Target, a gene transfer agent family protein from Methylocystaceae: MPQTCIHADLAGRRRKFELRLGEIGELERLCNAGIGAIYMRLVSMQWRNDDIRETIRLGLMGGGASEPDATMVVMRYIDPEPKGRHLALAASILSACIEGAPEGNAEGEGPKSDASETSPPSTKSAAPSA

Starting binder, a nanobody: QVQLQESGGGLVQAGGSLRLSCAASGRTDGIYSVGWFRQAPGTEREFVAAILWSTEETYYADSVKGRFTISIDKAKNTVYLQMNSLKPEDTAVYYCAALASDRSGLFPFYWGQGTQVTVSS

Modelled complex:
């Protein structure tokens, strides 16, 4: 059965991410776009910084983190890094919300090979639609 | 799981043209999009163009609009970048990248090895 949450490693901890109705509304407001459009920007490599940052922050909140804790996680572990490094996580959170997560969305207790050897480029990949 | 191989780079005079190819192999059924990025010495990698696998919708950086065209041949699992009206500032290593889902529902990026494009003035 599809789920609307995922579990994934972020900064060495396995965390729950979910966008519930309230998080969806706030994400759309912050990114000035519907979640379908935000998702399309992510998967077409046209992300804006807030498409990644706010999806992860609000995903943490929907997964049970308090707003101050989610903000601290993003400030400590997302904001100092090129946002393209977190594209996969952001796309996964939105995909679960929009399409449902496939079976095994929580497999792997440790981090998958998302270490720097497969990282996206350090360029922040400007939104080319601009 | 997805392997990408670029080809078609080389040396060309300003105003000239080149066509880059990015051949995808492995588990290609999960690819959502393929893009081209480039990196000149001493700079960060920058986005060039992208194409959605299923709808073939295209996206371009402002610096290349009207000069570059991205396209796909799904039967060959190959994405092309046609580069026309080349300028010396287009000189860079060009990388293709694929955003693809895996069995766990995550969307890793897969990168090719890069191909050098050099535009002489």
């Amino acid at each position: 059965m599809p789920q609307t949450c995922i579990h994934a490693d972020l900064a060495g901890r396995r965390r729950k991410f979910e966008l519930r109705l309230g998080e969806i509304g706030e994400l759309e407001r912050l990114c000035n776009a519907g979640i379908g459009a935000i998702y399309m920007r992510l998967v077409s490599m046209q992300w804006r910084n807030d498409d990644i940052r706010e999806t992860i922050r609000l995903g943490l909140m929907g997964g049970g983190a308090s707003e101050p804790d989610a903000t601290m996680v993003v400030m400590r572990y997302i904001d100092p890094e090129p946002k393209g490094r977190h594209l996969a996580l952001a796309a996964s959170i939105l995909s679960a919300c929009i399409e449902g997560a496939p079976e095994g969305n929580a497999e792997g207790e440790g981090p998958k090979s998302d270490a720097s050897e497969t990282s996206p480029p350090s360029t922040k990949s400007a939104a080319p639609s601009a | 799981q997805v392997q990408l191989q670029e080809s078609g780079g080389g040396l060309v005079q300003a105003g000239g043209s080149l066509r880059l190819s990015c051949a995808a192999s492995g588990r290609t059924d999960g690819i959502y999009s393929v893009g081209w990025f480039r990196q000149a010495p001493g700079t960060e990698r920058e986005f060039v163009a992208a194409i959605l696998w299923s709808t073939e919708e295209t996206y371009y950086a402002d610096s290349v609009k009207g000069r570059f065209t991205i396209s796909i041949d799904k039967a060959k699992n190959t994405v092309y970048l046609q580069m026309n009206s080349l300028k010396p500032e287009d000189t860079a290593v060009y990388y293709c990248a694929a955003l693809a889902s895996d069995r766990s529902g995550l969307f890793p990026f897969y990168w090719g090895q890069g191909t050098q494009v050099t535009v002489s003035s």

In the starting design, the binder's CDR1, CDR2 and framework gathered around target residues V43 to Q46, where a helix gives way to a loop. CDR3 shared that patch and also lay against helical L87, A91 and S95, while the framework reached P120 and P121 in the target's tail.

All structures and binding outcomes here were predicted by a model, not measured. Numbering runs sequentially along each chain rather than following an antibody scheme. Each trial modified the incumbent, the best design up to that point.

## Trial 1: L52F

Binder L52, in CDR2, rested against target S44. In predicted binding, L52F was a step backward from the incumbent, which stayed. The variant could not be placed with confidence, perhaps because a rigid ring fits this spot less well than leucine.

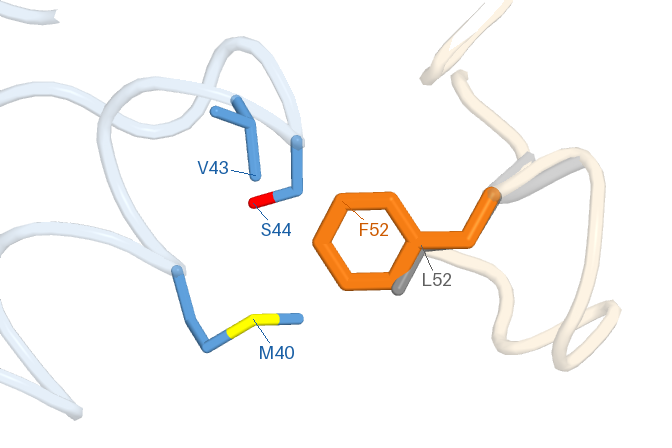
L52F overlaid on the earlier pose near target M40, V43 and S44, with the old side chain gray, the new one orange and target residues blue. These views use one predicted model apiece and draw its polar contacts as dashes; the text counts only contacts that most of the models share.

## Trial 2: D102N

Binder D102, in CDR3, had no consistent contact with the target. The computed verdict on D102N was essentially unchanged binding, and the incumbent stood. Asparagine made no lasting contact either, so the charge here probably mattered little.

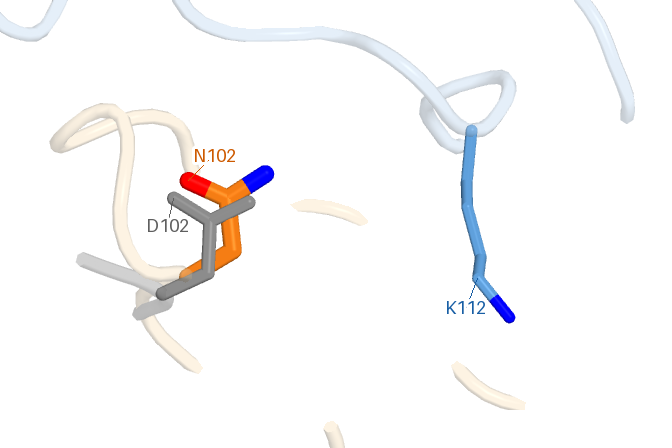
D102N beside target K112.

## Trial 3: F109L

Binder F109, in CDR3, lay against target M45 and L87. With F109L, predicted binding improved greatly, and the variant became the incumbent. Leucine kept L87 but left M45, and the pose shifted. A lost contact does not explain a gain, though the smaller hydrophobic side chain may have let the binder settle better.

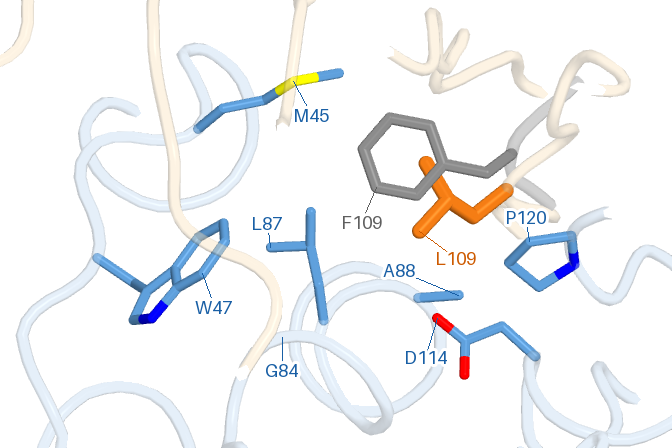
F109L among target M45, W47, L87, A88 and their neighbors.

## Trial 4: L106D

Binder L106, in CDR3, touched I6 on a target strand. With L106D, the modelled complex seemed far more loosely bound, and the substitution was dropped. No reliable pose emerged. Aspartate is costly to strip of water and probably made a poor partner for the nonpolar isoleucine.

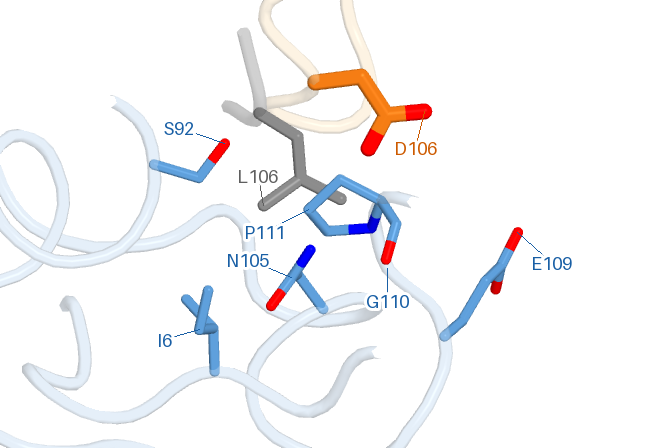
L106D near target I6, S92, N105 and P111.

## Trial 5: S33F

Binder S33, in CDR1, formed a hydrogen bond to the backbone of target V43. The S33F variant was predicted to perform far worse than the incumbent and was discarded. Its placement was uncertain. Phenylalanine lacks serine's hydroxyl and is much larger, so either lost hydrogen bonding or crowding could have been responsible.

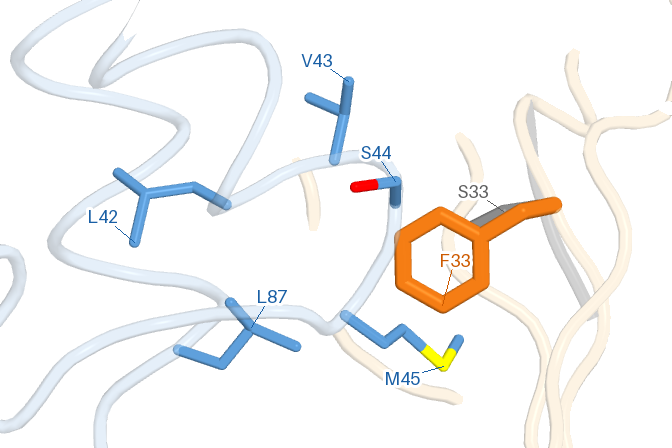
S33F overlaid on the earlier pose, near target L42 to M45 and L87.

## Trial 6: G105K

Binder G105, in CDR3, only grazed target P102. In the G105K variant, the predicted interaction was greatly weakened, so glycine stayed. The model found no convincing pose, possibly because this part of the loop could not accommodate a long, charged side chain.

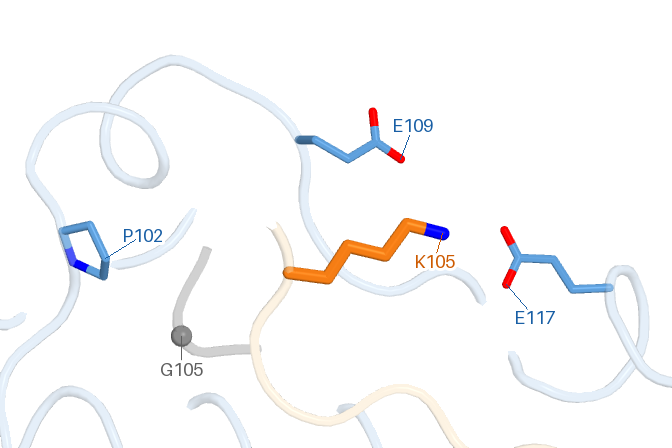
G105K overlaid on the earlier pose, near target P102, E109 and E117.

## Trial 7: Y32A, D102N and R103E

Binder Y32, in CDR1, leaned on target V43. In CDR3, D102 had no regular partner and R103 brushed target P102. In predicted binding, Y32A, D102N and R103E together improved on the incumbent, and all were carried forward.

The pose shifted, A32 kept only a faint touch on V43, and binder L52 gained contact with that valine. N102 remained free, and E103 still brushed P102. D102N had been neutral alone in the starting design, but the credit here cannot be assigned to any one substitution.

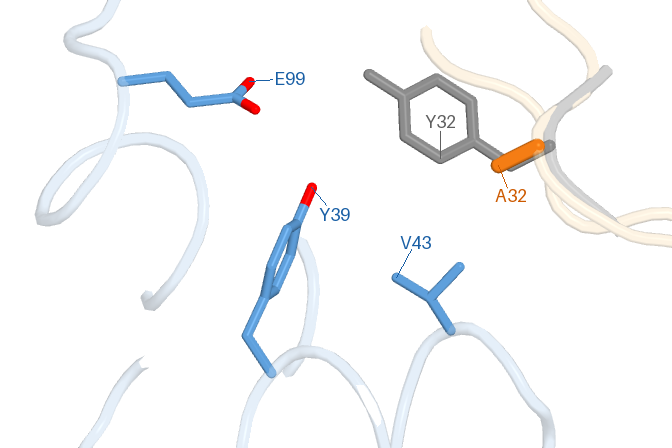
Y32A near target Y39, V43 and E99.

## Trial 8: L106V

Binder L106 now sat against both I6 and S92 of the target. The computed verdict on L106V was reduced binding, and leucine was retained. Valine held S92 but lost I6. It is hydrophobic but shorter, which suggests that reach mattered as well as nonpolar character.

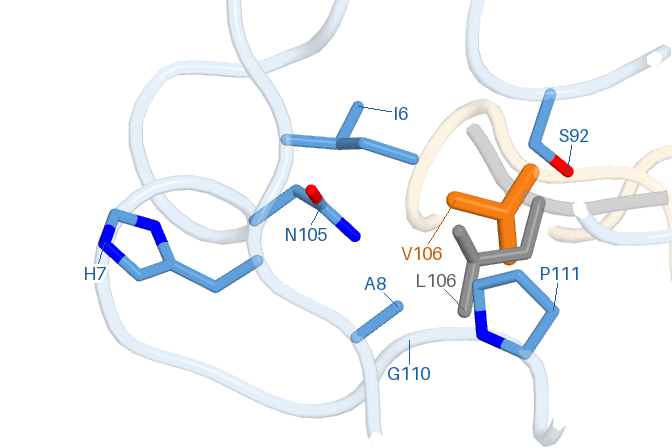
L106V near target I6, H7, A8 and S92.

## Trial 9: G35V

Binder G35, in CDR1, made only glancing contact with target M45. Introducing G35V impaired predicted binding, so the incumbent stood. Valine did pack against M45, and binder W111 gained target S119, but the pose moved, separating binder A50 from M45 and binder F47 from target Q46. The added bulk apparently disturbed a better arrangement around the methionine.

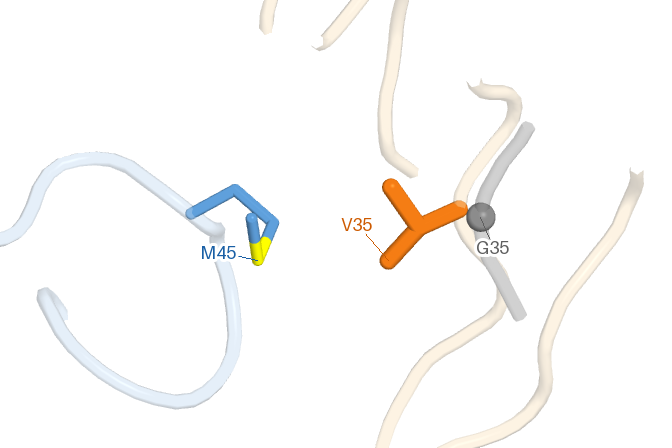
G35V beside target M45.

## Trial 10: Y59N

Binder Y59, in CDR2, lay across target S44 and Q46. With Y59N, the modelled complex seemed much more loosely bound, and tyrosine stayed. Asparagine touched only Q46. The broad ring probably covered this loop in a way a short amide could not, a reminder that polar residues offer packing surface too.

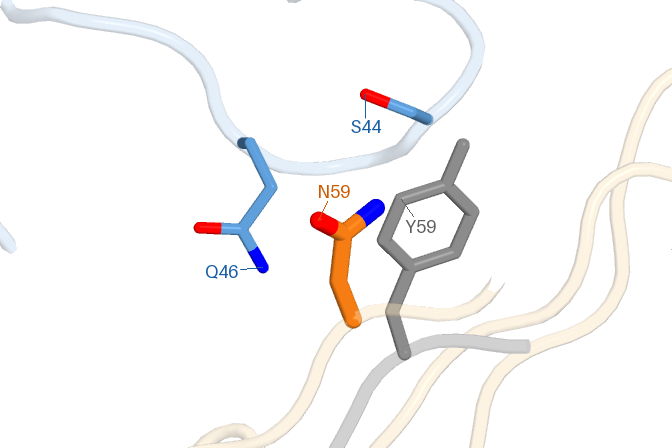
Y59N beside target S44 and Q46.

## Trial 11: E103F

Binder E103, in CDR3, lightly touched target P102. The E103F variant was predicted to perform much worse than the incumbent and was set aside. The pose shifted, and phenylalanine found no stable partner. So faint a lost contact hardly explains the drop, but this position, which had accepted arginine and glutamate, may prefer a water-friendly side chain.

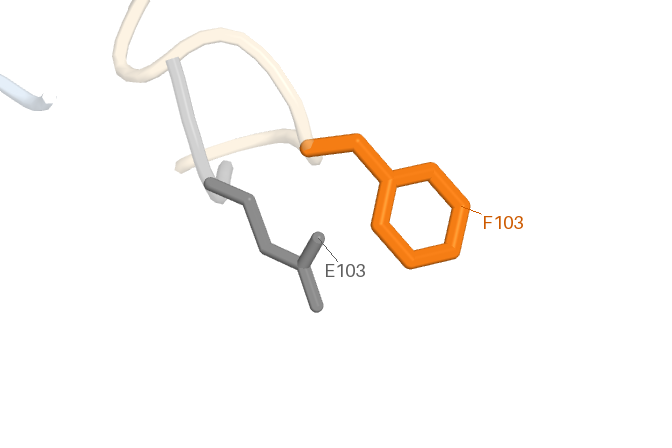
E103F, with no target residue close enough to be drawn.

## Trial 12: L106Q

Binder L106 still bridged target I6 and S92. In the L106Q variant, the predicted interaction was sharply weakened, and leucine again remained. In a shifted pose, glutamine hydrogen-bonded to the backbone of target H7 and touched S92 and P111, but lost I6. Taken with aspartate and valine, this suggests that leucine's nonpolar reach toward I6 was worth more than a new hydrogen bond.

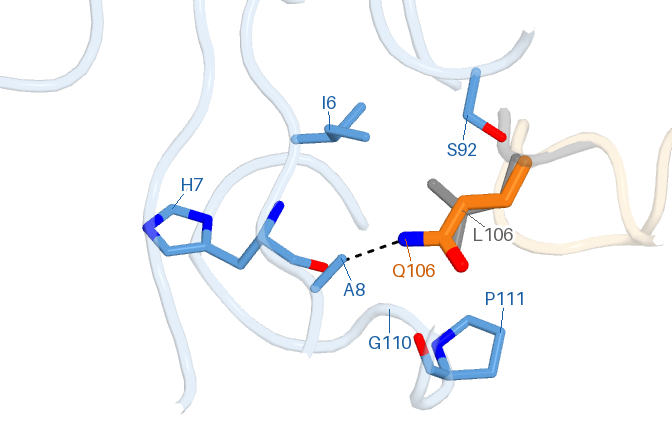
L106Q near target I6, H7, S92 and P111.

## Trial 13: S101K

Binder S101, in CDR3, had no persistent target contact. In predicted binding, S101K was an improvement, and the variant became the incumbent. Lysine formed a salt bridge with target E99 and a hydrogen bond to S95. Binder F107 also gained target V43, and binder W111 gained P121. Lysine's length and positive charge likely let it engage an acidic spot beyond serine's reach.

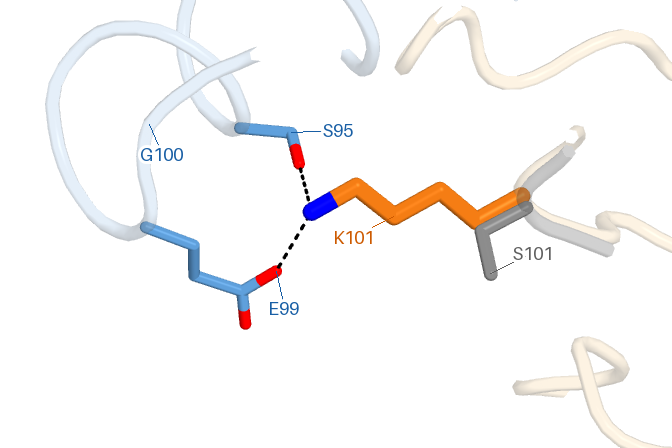
S101K near target S95, E99 and G100.

## Trial 14: A50Y

Binder A50, in CDR2, nestled against target M45. The computed verdict on A50Y was greatly reduced binding, so alanine stayed. No trustworthy pose was obtained. As with G35V, the likely lesson is that the space around M45 had little room for extra bulk.

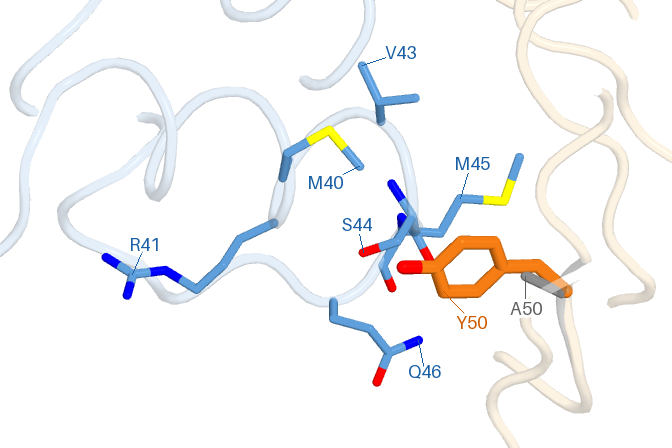
A50Y overlaid on the earlier pose, near target M40, R41 and V43 to Q46.

## Trial 15: P108A

Binder P108, in CDR3, skimmed target A88, D114, A115 and E117. Introducing P108A improved predicted binding, giving a new incumbent. Alanine's own contacts remained light, with S116 replacing E117, but its neighbors rearranged. Binder L99 and F107 gained target A88, and binder L106 gained P102, while F107 stopped packing against V43, S92 and S95. Removing proline's backbone constraint may have let the loop seat itself better on the helix.

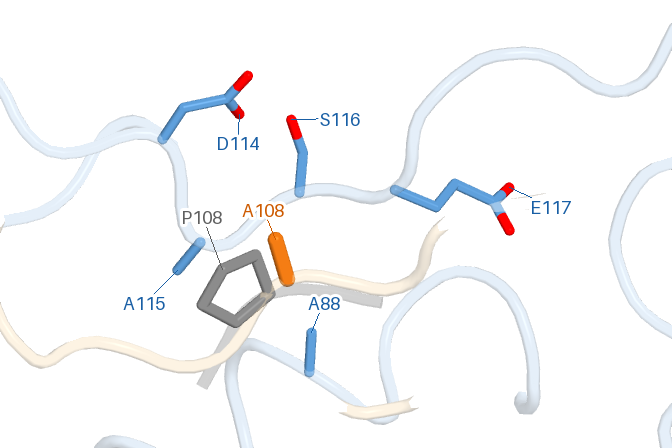
P108A near target A88 and D114 to E117.

## Trial 16: F107Y

Binder F107, in CDR3, packed against target Y39, A88 and A91, and its backbone hydrogen-bonded to S92. With F107Y, the modelled complex seemed about as tightly bound, so the incumbent stood. Tyrosine preserved these contacts and added a hydrogen bond to Y39. Binder R45 and W111 lost target P128, however, and binder Q113 lost P121, which may have offset any benefit.

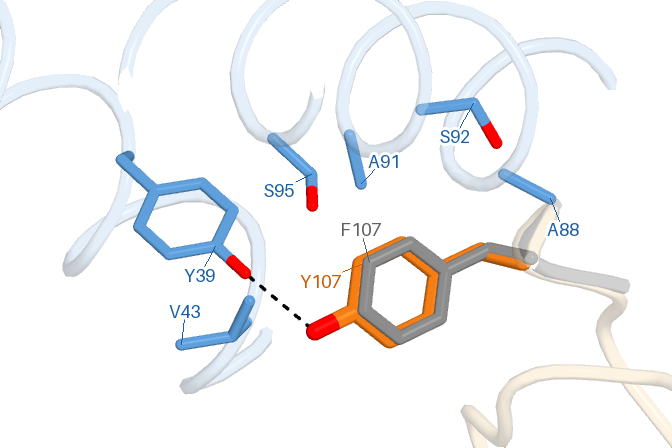
F107Y among target Y39, A88, A91, S92 and their neighbors.

## Trial 17: G105A

Binder G105 was still only just in touch with target P102. The G105A variant was predicted to perform on par with the incumbent and was not adopted. Alanine packed against P102, but the pose shifted, and binder L106, W111 and Q113 lost target P102, P120 and P121, respectively. The position apparently tolerated a methyl group, though not lysine.

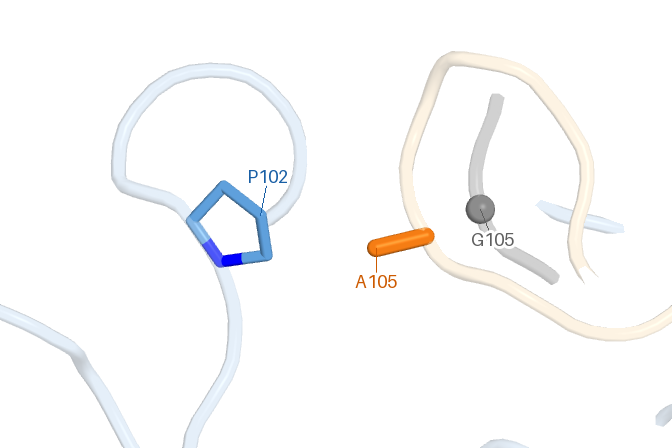
G105A beside target P102.

## Trial 18: F107D

Binder F107 remained against target Y39, A88 and A91, with its backbone bonded to S92. In the F107D variant, the predicted interaction was weakened, and phenylalanine stayed. Aspartate retained A91 and the backbone bond but lost Y39 and A88. Binder S33 gained packing on target V43, while binder L99 lost L87 and binder R45 and W111 lost P128. Since tyrosine was tolerated, this largely nonpolar patch probably favors an aromatic ring over a small charged group.

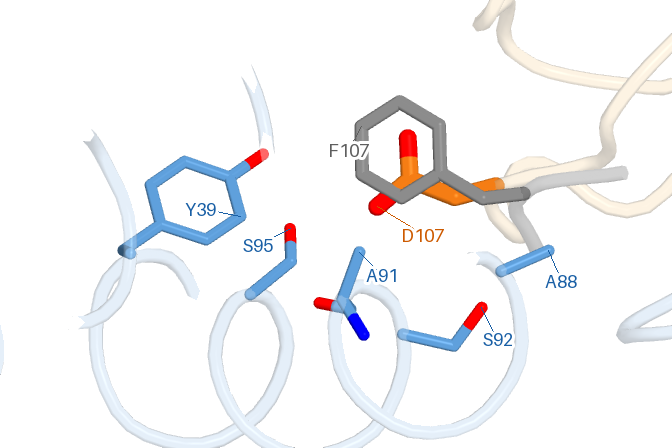
F107D near target Y39, A88, A91, S92 and S95.

## The resulting design

The best design carried Y32A, S101K, D102N, R103E, P108A and F109L. It was predicted to bind far better than the start, with a confidently modelled interface.

Its sequence: QVQLQESGGGLVQAGGSLRLSCAASGRTDGIASVGWFRQAPGTEREFVAAILWSTEETYYADSVKGRFTISIDKAKNTVYLQMNSLKPEDTAVYYCAALAKNESGLFALYWGQGTQVTVSS

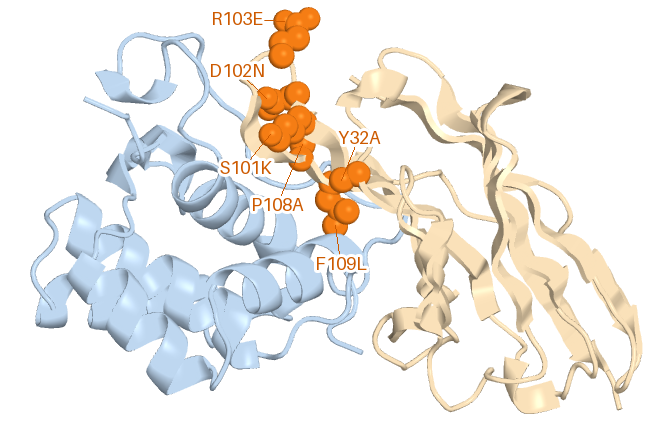
The whole final complex, with the target pale blue, the binder pale orange and side chains that differ from the start as orange spheres.

## What this target wants

Around target V43 to Q46, the predictions favor a close fit: binder S33 bonding to the V43 backbone, leucine at 52, a broad tyrosine at 59, and small residues at 35 and 50, leaving room for M45 to meet binder F37 and F47.

In CDR3, they favor leucine at 106 reaching target I6, an aromatic ring at 107 against target Y39, A88 and A91, and lysine at 101 paired with target E99. Binder L99 also packed on target V43, L87 and A88, and framework R45, W111 and Q113 held the target's tail, but these positions were never varied. Leucine was preferred to phenylalanine at binder 109 and alanine to proline at 108, while glycine or alanine suited 105.

The predictions argue against added bulk at binder 33, 35, 50 and 52, a shorter or polar residue at 106, asparagine at 59, phenylalanine at 103, lysine at 105 and aspartate at 107. A new contact alone was no guarantee of better predicted binding, since it often came with losses elsewhere.